Antibody Fv variants against a ubiquitin-like domain

The target is a ubiquitin-like domain-containing protein from sordariomyceta: MSGSDENGSPGSAPSKPEEAQQTEHLNIKVTDNNNEVFFKIKRTTQLKKLMDAFCERQGKAPSSVRFLFDGSRVQATDSPDTLDMQDGDTLEVHQEQIGGSA

The starting Fv, with heavy (H:) and light (L:) chains each numbered sequentially: VH: EVQLVQSGAEVKKPGSSVKVSCKASGGNFGKYDTSWVRQAPGQGLEWMGVIGPGYGMYNYAQKFQGRVTITADESTSTAYMELSSLRSEDTAVYYCARRPYKRSGFDYWGQGTLVTVSS VL: NFMLTQPHSVSESPGKTVTISCTRSSGSISSRPVQWYQQRPGSAPTTVIYENSKRFSGVPDRFSGSIDSSSNSASLTISGLKTEDEADYYCQSYGGSNTQGVFGGGTKLTVL

Backbone model:
């Protein structure tokens, strides 16, 4: 919850020890070169949720596209944490290449 | 019956902010995107942005980027739109409208909230 | 992004047919579904057509929607025009994401 203008945050006195370990959210841009959509998710959220939501809203089959972070394919079990993503990072969406079927 | 009930009319001074609420009754808030659309007097409909609370999705029209913040509270089935640095040309009726995730059209609209910005 | 251009106004007599156009400035009209909304004075908009040609519940079958890839446009056609059809009509579609909405400028339909 705390950010660059967080000097008034009440997070210094948490109600329980476990809840003192705040789960960080980040904003992720998802783009296919011409179009953008943004997701605000926890660092521990499996990116499968984000990828499925993007495909559903785009009317694309998940198998028809692949998602890249820093040029590497994002797997369904990856999270922002496992990819070491930072706030404002981008996932690129590319068409899957299926040889000989067209 | 599904209803989107918006907060009441507001009168604001230039430079201030306004936050309009849109409470959905009828349950299923997490299965819908909520969009905000405004209409200045005598003018057409202008899309402002959207939030899909089930997956944290959002988007804003470029014109409002930096001035608009759209949020949602699933526990109260309420979407919010906050517009900052208000100017007289922001005087408009502000509508919320919802869309099922798998459909393209808005199925219900709020009644509208008049925001008047005057000095 | 792109714009959707509609004629500012159209008029036609009761019983006749009117067509309201909606031309997309960039990208294909067929790449994203087109909606049509009706707005009577003093009221919130209501949905007439969604997904290019599907009528919303309760909308009479004299309302129809279509798209034309060659002119990159969508059309709302109202046959058997009635005086209660007098309203503003807006087309709407999406950018590359189904989450970035765009409205046309609106068309005032007058039934004379």
């Amino acid at each position: 919850m705390s950010g660059s203008d967080e000097n008034g945050s009440p997070g210094s006195a948490p109600s329980k020890p476990e809840e003192a370990q705040q789960t960080e959210h980040l904003n992720i841009k998802v783009t296919d070169n011409n179009n953008e959509v943004f997701f605000k998710i926890k660092r521990t959220t499996q990116l499968k949720k984000l990828m499925d939501a993007f495909c559903e809203r785009q009317g694309k089959a998940p198998s028809s596209v692949r998602f890249l972070f820093d040029g590497s394919r994002v797997q369904a079990t990856d999270s922002p944490d496992t990819l070491d993503m930072q706030d404002g990072d981008t996932l690129e969406v590319h068409q899957e290449q299926i040889g000989g079927s067209a | 019956e599904v209803q989107l009930v918006q907060s009441g009319a507001e009168v604001k001074k230039p430079g201030s902010s306004v936050k309009v609420s849109c409470k959905a009754s009828g349950g299923n808030f997490g299965k819908y995107d909520t969009s905000w659309v405004r209409q200045a007097p005598g003018q057409g409909l202008e899309w402002m942005g959207v939030i899909g609370p089930g997956y944290g999705m959002y988007n804003y029209a470029q014109k409002f980027q930096g001035r608009v913040t759209i949020t949602a509270d699933e526990s109260t089935s309420t979407a919010y739109m906050e517009l900052s640095s208000l100017r007289s040309e922001d005087t408009a009726v502000y509508y919320c409208a919802r869309r099922p995730y798998k459909r393209s059209g808005f199925d219900y609209w709020g009644q509208g909230t008049l925001v008047t910005v005057s000095s | 992004n792109f714009m959707l251009t509609q004629p500012h106004s159209v008029s036609e007599s009761p019983g006749k047919t009117v067509t309201i156009s909606c031309t997309r400035s960039s990208g294909s009209i067929s790449s994203r579904p087109v909606q049509w909304y009706q707005q009577r004075p003093g009221s919130a908009p209501t949905t007439v057509i969604y997904e290019n040609s599907k009528r919303f519940s309760g909308v009479p079958d004299r309302f129809s929607g279509s798209i034309d890839s060659s002119s990159n446009s969508a059309s709302l056609t109202i046959s058997g025009l009635k005086t209660e059809d007098e309203a503003d009509y807006y087309c709407q579609s999406y950018g590359g994401s189904n989450t970035q909405g765009v409205f046309g400028g609106g068309t005032k339909l007058t039934v004379l």

All structures and binding outcomes here come from computational prediction, and none from measurement.

The first variant changes H:glycine 52 to glutamate and H:methionine 57 to valine, both in CDR-H2. The glycine has no lasting target contact, while the methionine rests on target strand residues Val37 and Phe39. The variant severely underperforms in silico, and its pose is uncertain. Crowding by the glutamate or lost hydrophobic reach could be responsible. The starting design remains the parent.

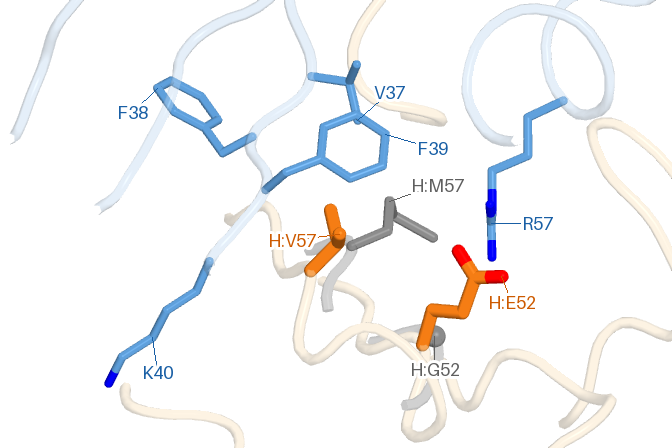
H:glycine 52 to glutamate and H:methionine 57 to valine, overlaid on the parent's pose, with old side chains gray, new ones orange, and target Val37, Phe39 and Arg57 among the residues in blue. Throughout, dashed lines are the polar contacts of just the one model drawn; the discussion ignores those that don't recur across predictions.

In CDR-L3, L:glycine 96 to alanine alters a residue whose backbone hydrogen-bonds to target Asn35 and Gln58. This is a poorer predicted binder, with no reliable placement. The loop may need a shape that glycine adopts more easily.

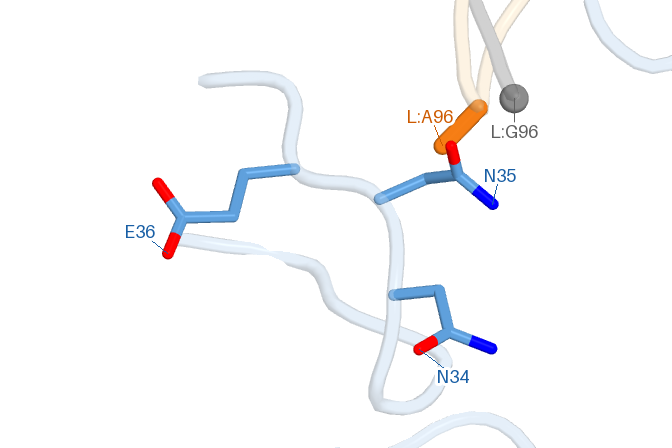
L:glycine 96 to alanine on the parent's pose, near target Asn34, Asn35 and Glu36.

Next, H:glycine 56 to asparagine accompanies L:serine 97 to arginine. The glycine shares a main-chain hydrogen bond with target Lys40, and the serine grazes target Asn35, Glu36 and Gln58. The modelled interaction gets much weaker, and no clear pose emerges. Either larger side chain might be hard to accommodate.

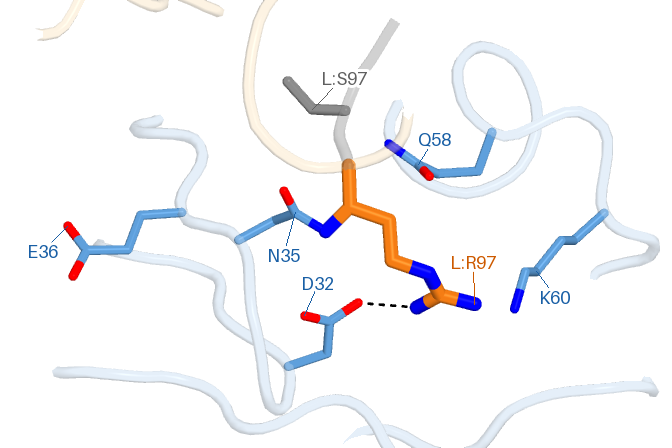
L:serine 97 to arginine, near target Asn35, Glu36 and Gln58.

Another variant combines L:serine 97 to threonine with L:asparagine 98 to tyrosine. Beside the lightly contacting serine, the asparagine lies against target helix residue Arg57 and hydrogen-bonds to its backbone. The pair is predicted to destabilize the complex. Losing the asparagine's bond is a plausible cause, though the geometry is unresolved.

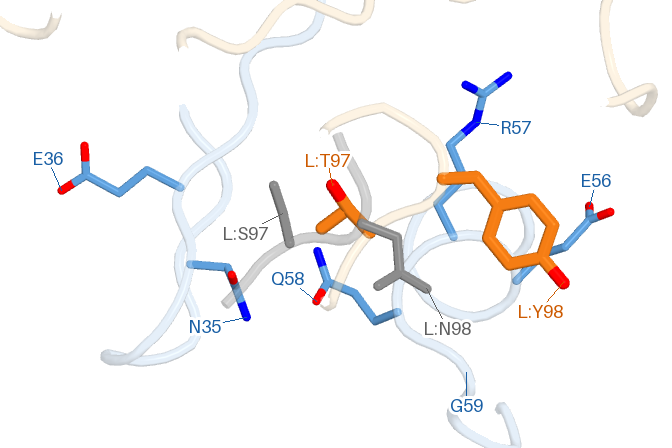
L:serine 97 to threonine and L:asparagine 98 to tyrosine, near target Asn35, Arg57 and Gln58.

H:tyrosine 58 to tryptophan enlarges a ring that lies on target Phe38 and Phe39. The tyrosine also hydrogen-bonds to target Asn27 and pairs its backbone with that of Phe38. The result is a far poorer predicted binder without a dependable pose. The indole may be too bulky to sit along this strand.

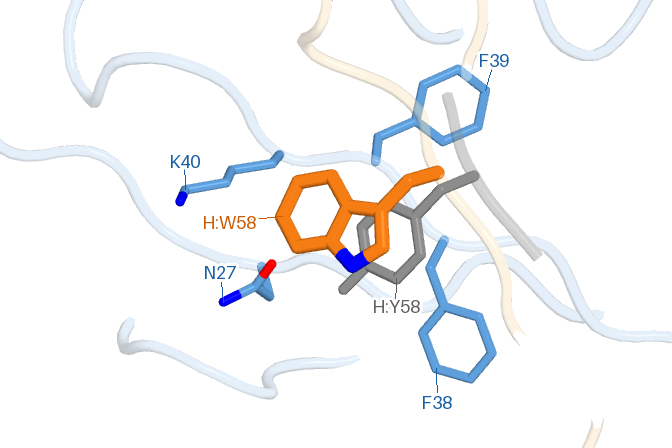
H:tyrosine 58 to tryptophan on the parent's pose, beside target Asn27, Phe38 and Phe39.

H:lysine 102 to glycine comes together with L:glutamine 100 to isoleucine. The CDR-H3 lysine leans on target Glu56, and the glutamine has no regular target partner. This variant outperforms the parent in silico and replaces it. The backbone of H:Gly102 now hydrogen-bonds to target Glu56, and that of H:Gly54 to target Lys49. Glycine may let CDR-H3 settle against the helix, but the two substitutions' effects cannot be separated.

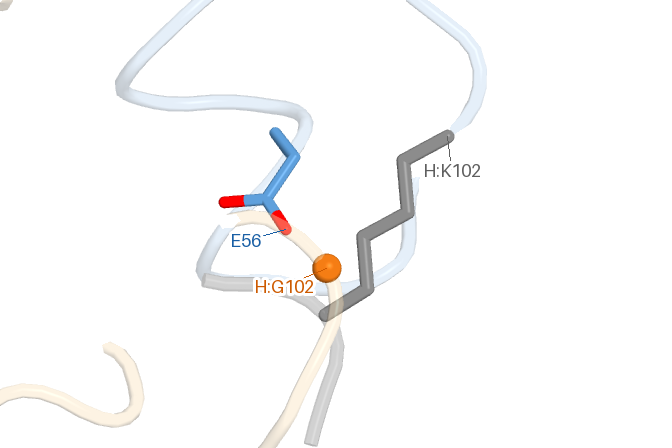
H:lysine 102 to glycine, beside target Glu56.

H:serine 104 to aspartate changes a CDR-H3 residue with no persistent target contact. The modelled interaction gets stronger, and the substitution is kept. The aspartate just brushes target Arg57, the H:Pro100 backbone gains a hydrogen bond to that arginine, and L:Ser97 meets target Phe54, while H:Gly102 loses its bond to target Glu56. A negative charge probably suits this spot, where target Arg57 and H:Arg99 lie close together.

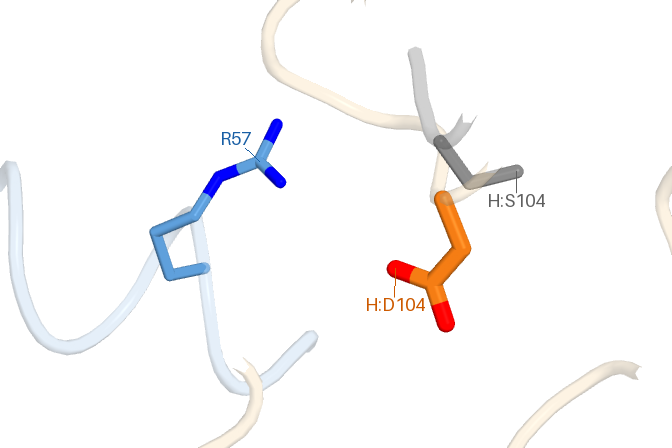
H:serine 104 to aspartate, beside target Arg57.

On this parent, H:methionine 57 to leucine is paired with L:asparagine 98 to aspartate. The methionine covers target Val37 and Phe39, and the asparagine bonds to the backbone of target Arg57. The combination is predicted to destabilize the complex greatly, leaving no trustworthy pose. Aspartate lacks the amide's hydrogen-bond donor, which could matter, but this variant alone cannot assign the loss.

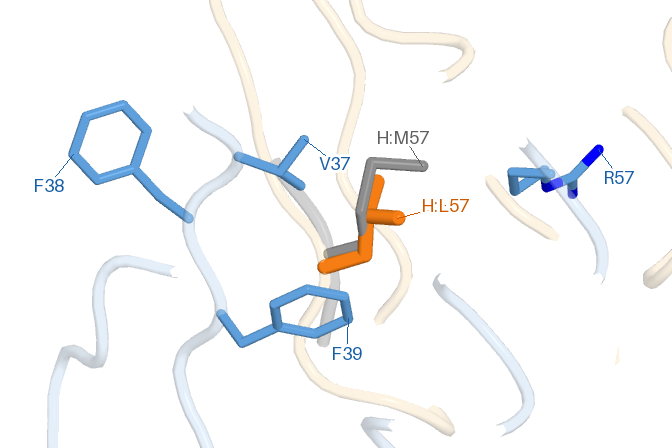
H:methionine 57 to leucine, near target Val37, Phe39 and Arg57.

H:glycine 52 to asparagine with H:methionine 57 to alanine enlarges a noncontacting residue and trims the one over target Val37 and Phe39. The variant underperforms in silico. Alanine keeps Phe39 but no longer reaches Val37. H:Arg99, H:Pro100 and H:Arg103 lose contacts with target Arg57, while L:Thr99 gains one and H:Tyr101 bonds to the backbone of target Ala53. The new contacts apparently fail to make up for those lost.

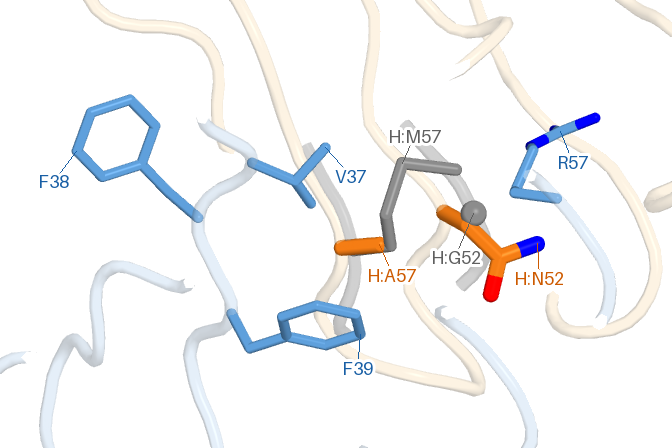
H:glycine 52 to asparagine and H:methionine 57 to alanine, near target Val37, Phe39 and Arg57.

In CDR-H1, H:threonine 34 to isoleucine affects a position with no sustained target contact. It gives a better predicted binder, which becomes the parent. Isoleucine makes no contact either, and the L:Gly96 backbone loses its bond to target Asn35, so the contacts do not explain the gain.

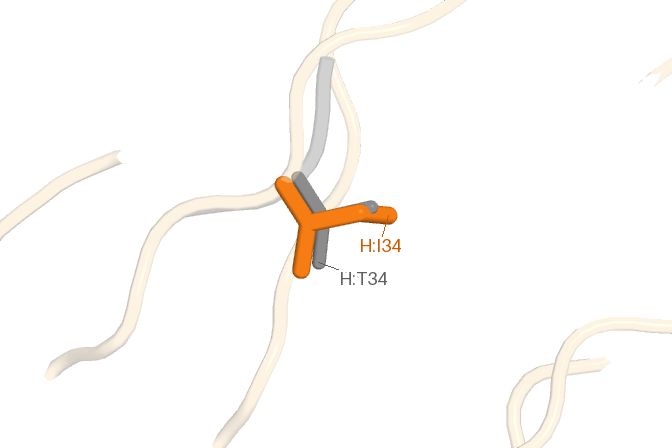
H:threonine 34 to isoleucine, with no target residue close enough to draw.

H:methionine 57 to valine is now combined with L:asparagine 98 to aspartate. The former position touches target Val37 and Phe39, and the latter both touches and hydrogen-bonds to target Arg57. The modelled interaction weakens sharply, and the Fv cannot be placed with confidence. Both variants carrying L:Asp98 fare badly, which casts suspicion on it, although valine's short reach may contribute.

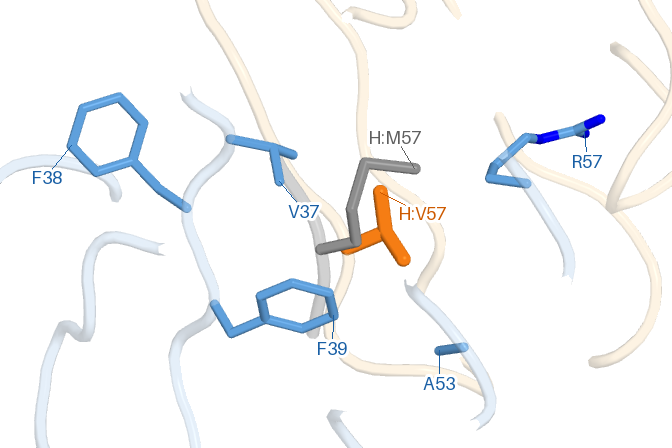
H:methionine 57 to valine on the parent's pose, near target Val37, Phe39 and Ala53.

H:tyrosine 58 to isoleucine puts an aliphatic side chain where the phenol meets target Asn27, Phe38 and Phe39. In silico it underperforms by a wide margin, with no well-defined pose. Hydrophobicity alone seems insufficient here, and a flat ring may be needed.

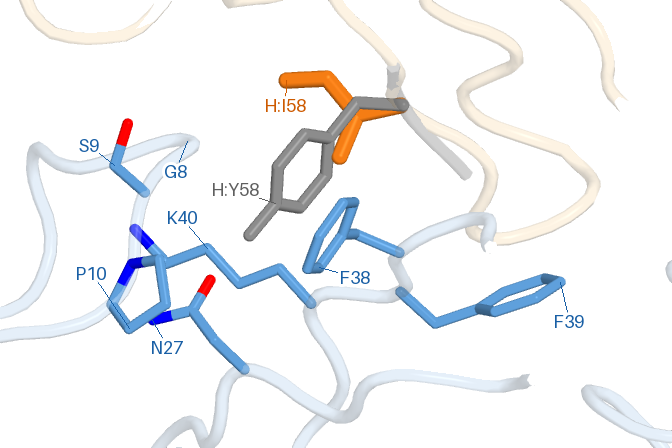
H:tyrosine 58 to isoleucine on the parent's pose, beside target Asn27, Phe38 and Phe39.

H:lysine 31 to serine removes a CDR-H1 charge that has no stable contact with the target. The substitution is predicted to stabilize the complex and is carried forward. Serine adds no contact to account for this. Less positive charge facing a site rich in lysine and arginine is one possibility.

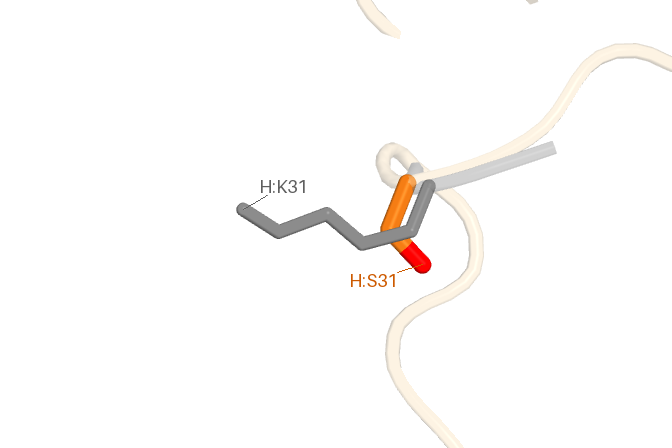
H:lysine 31 to serine, with no target residue near enough to show.

H:tyrosine 58 to phenylalanine takes the hydroxyl from the residue that bonds to target Asn27 and lies over target Phe38 and Phe39. The modelled interaction gets weaker. The ring touches all three and the backbone pairing with Phe38 survives, but the hydrogen bond to Asn27 is gone, suggesting that the hydroxyl contributes.

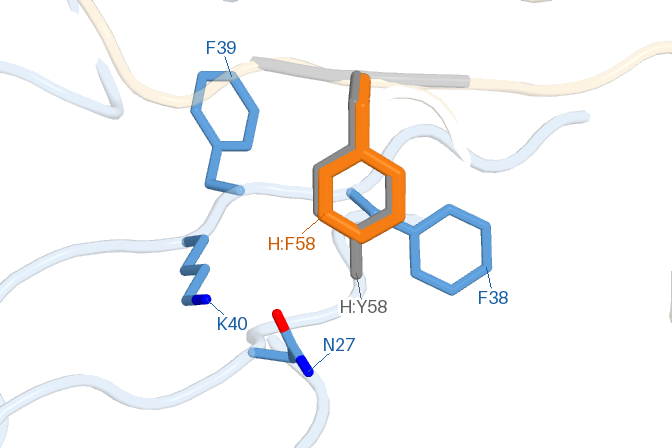
H:tyrosine 58 to phenylalanine, beside target Asn27, Phe38 and Phe39.

H:methionine 57 to glutamate is tried with H:asparagine 59 to serine. The methionine sits on target Val37 and Phe39, and the asparagine hydrogen-bonds to the backbone of target Glu36. This is a much poorer predicted binder, and its pose is unsettled. Burying a carboxylate on a hydrophobic patch is probably costly, and serine may be too short to keep the bond.

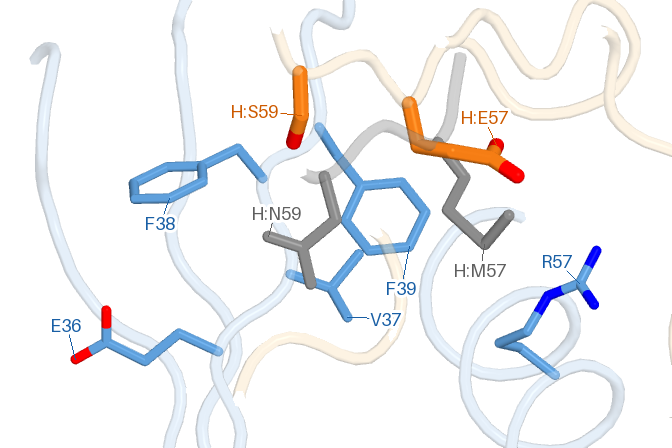
H:methionine 57 to glutamate and H:asparagine 59 to serine, near target Glu36, Val37 and Phe39.

H:methionine 57 to leucine, on its own, again alters the side chain over target Val37 and Phe39. The variant roughly matches the parent in silico, and the parent is retained. Leucine covers the same two residues. This points to L:Asp98 as the likely problem in the earlier leucine-aspartate pair, although the parent has since changed.

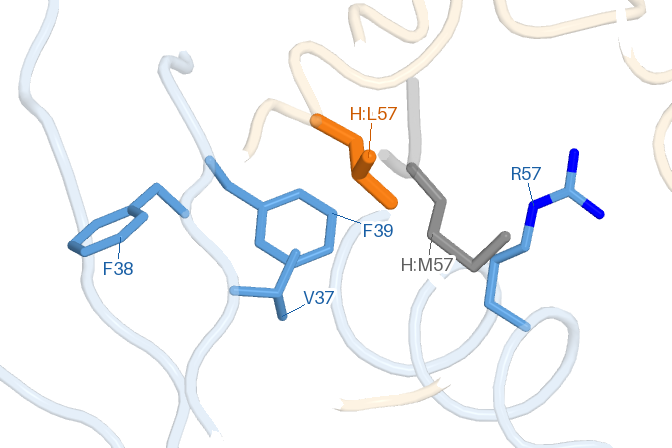
H:methionine 57 to leucine, beside target Val37, Phe38 and Phe39.

The best design carries H:lysine 31 to serine, H:threonine 34 to isoleucine, H:lysine 102 to glycine, H:serine 104 to aspartate and L:glutamine 100 to isoleucine. It is a far better predicted binder than the start, with a confidently modelled interface.

Its sequence: VH: EVQLVQSGAEVKKPGSSVKVSCKASGGNFGSYDISWVRQAPGQGLEWMGVIGPGYGMYNYAQKFQGRVTITADESTSTAYMELSSLRSEDTAVYYCARRPYGRDGFDYWGQGTLVTVSS VL: NFMLTQPHSVSESPGKTVTISCTRSSGSISSRPVQWYQQRPGSAPTTVIYENSKRFSGVPDRFSGSIDSSSNSASLTISGLKTEDEADYYCQSYGGSNTIGVFGGGTKLTVL

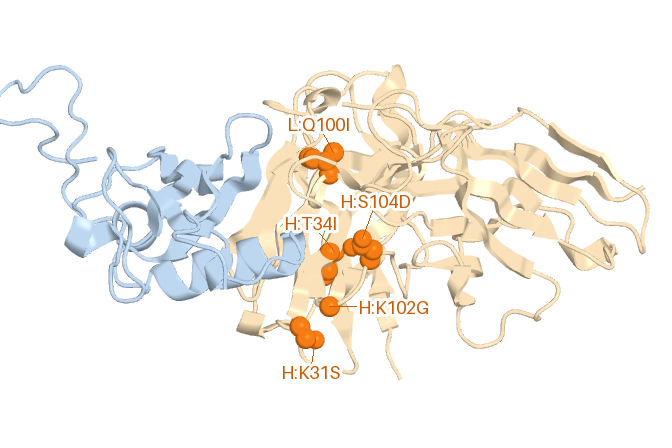
The whole final complex, with the target pale blue, the binder pale orange and side chains that differ from the start as orange spheres.

The predictions favor a binder that holds both the target's strand and its helix. Along the strand, H:Gly56 and H:Tyr58 pair their backbones with target Lys40 and Phe38, and H:Asn59 bonds to the backbone of target Glu36. Position H:57 suits a sizeable hydrophobic side chain, methionine or leucine, over target Val37 and Phe39. At H:58, tyrosine is preferred, apparently for both its ring and its hydroxyl.

On the helix, the modelled interface centers on target Arg57, which forms a salt bridge with H:Asp33 and is surrounded by H:Arg99, H:Tyr101, the H:Arg103 backbone and L:Asn98. The predictions favor an amide at L:98, an acid at H:104, and H:Gly102 together with L:Ile100. Outside direct contact, they favor H:Ser31 and H:Ile34.

They disfavor replacing H:Tyr58 or putting alanine at L:96. On the less certain evidence of paired substitutions, they also disfavor enlarging H:Gly52 or H:Gly56, placing a short or charged side chain at H:57, and exchanging L:Asn98 for aspartate or tyrosine.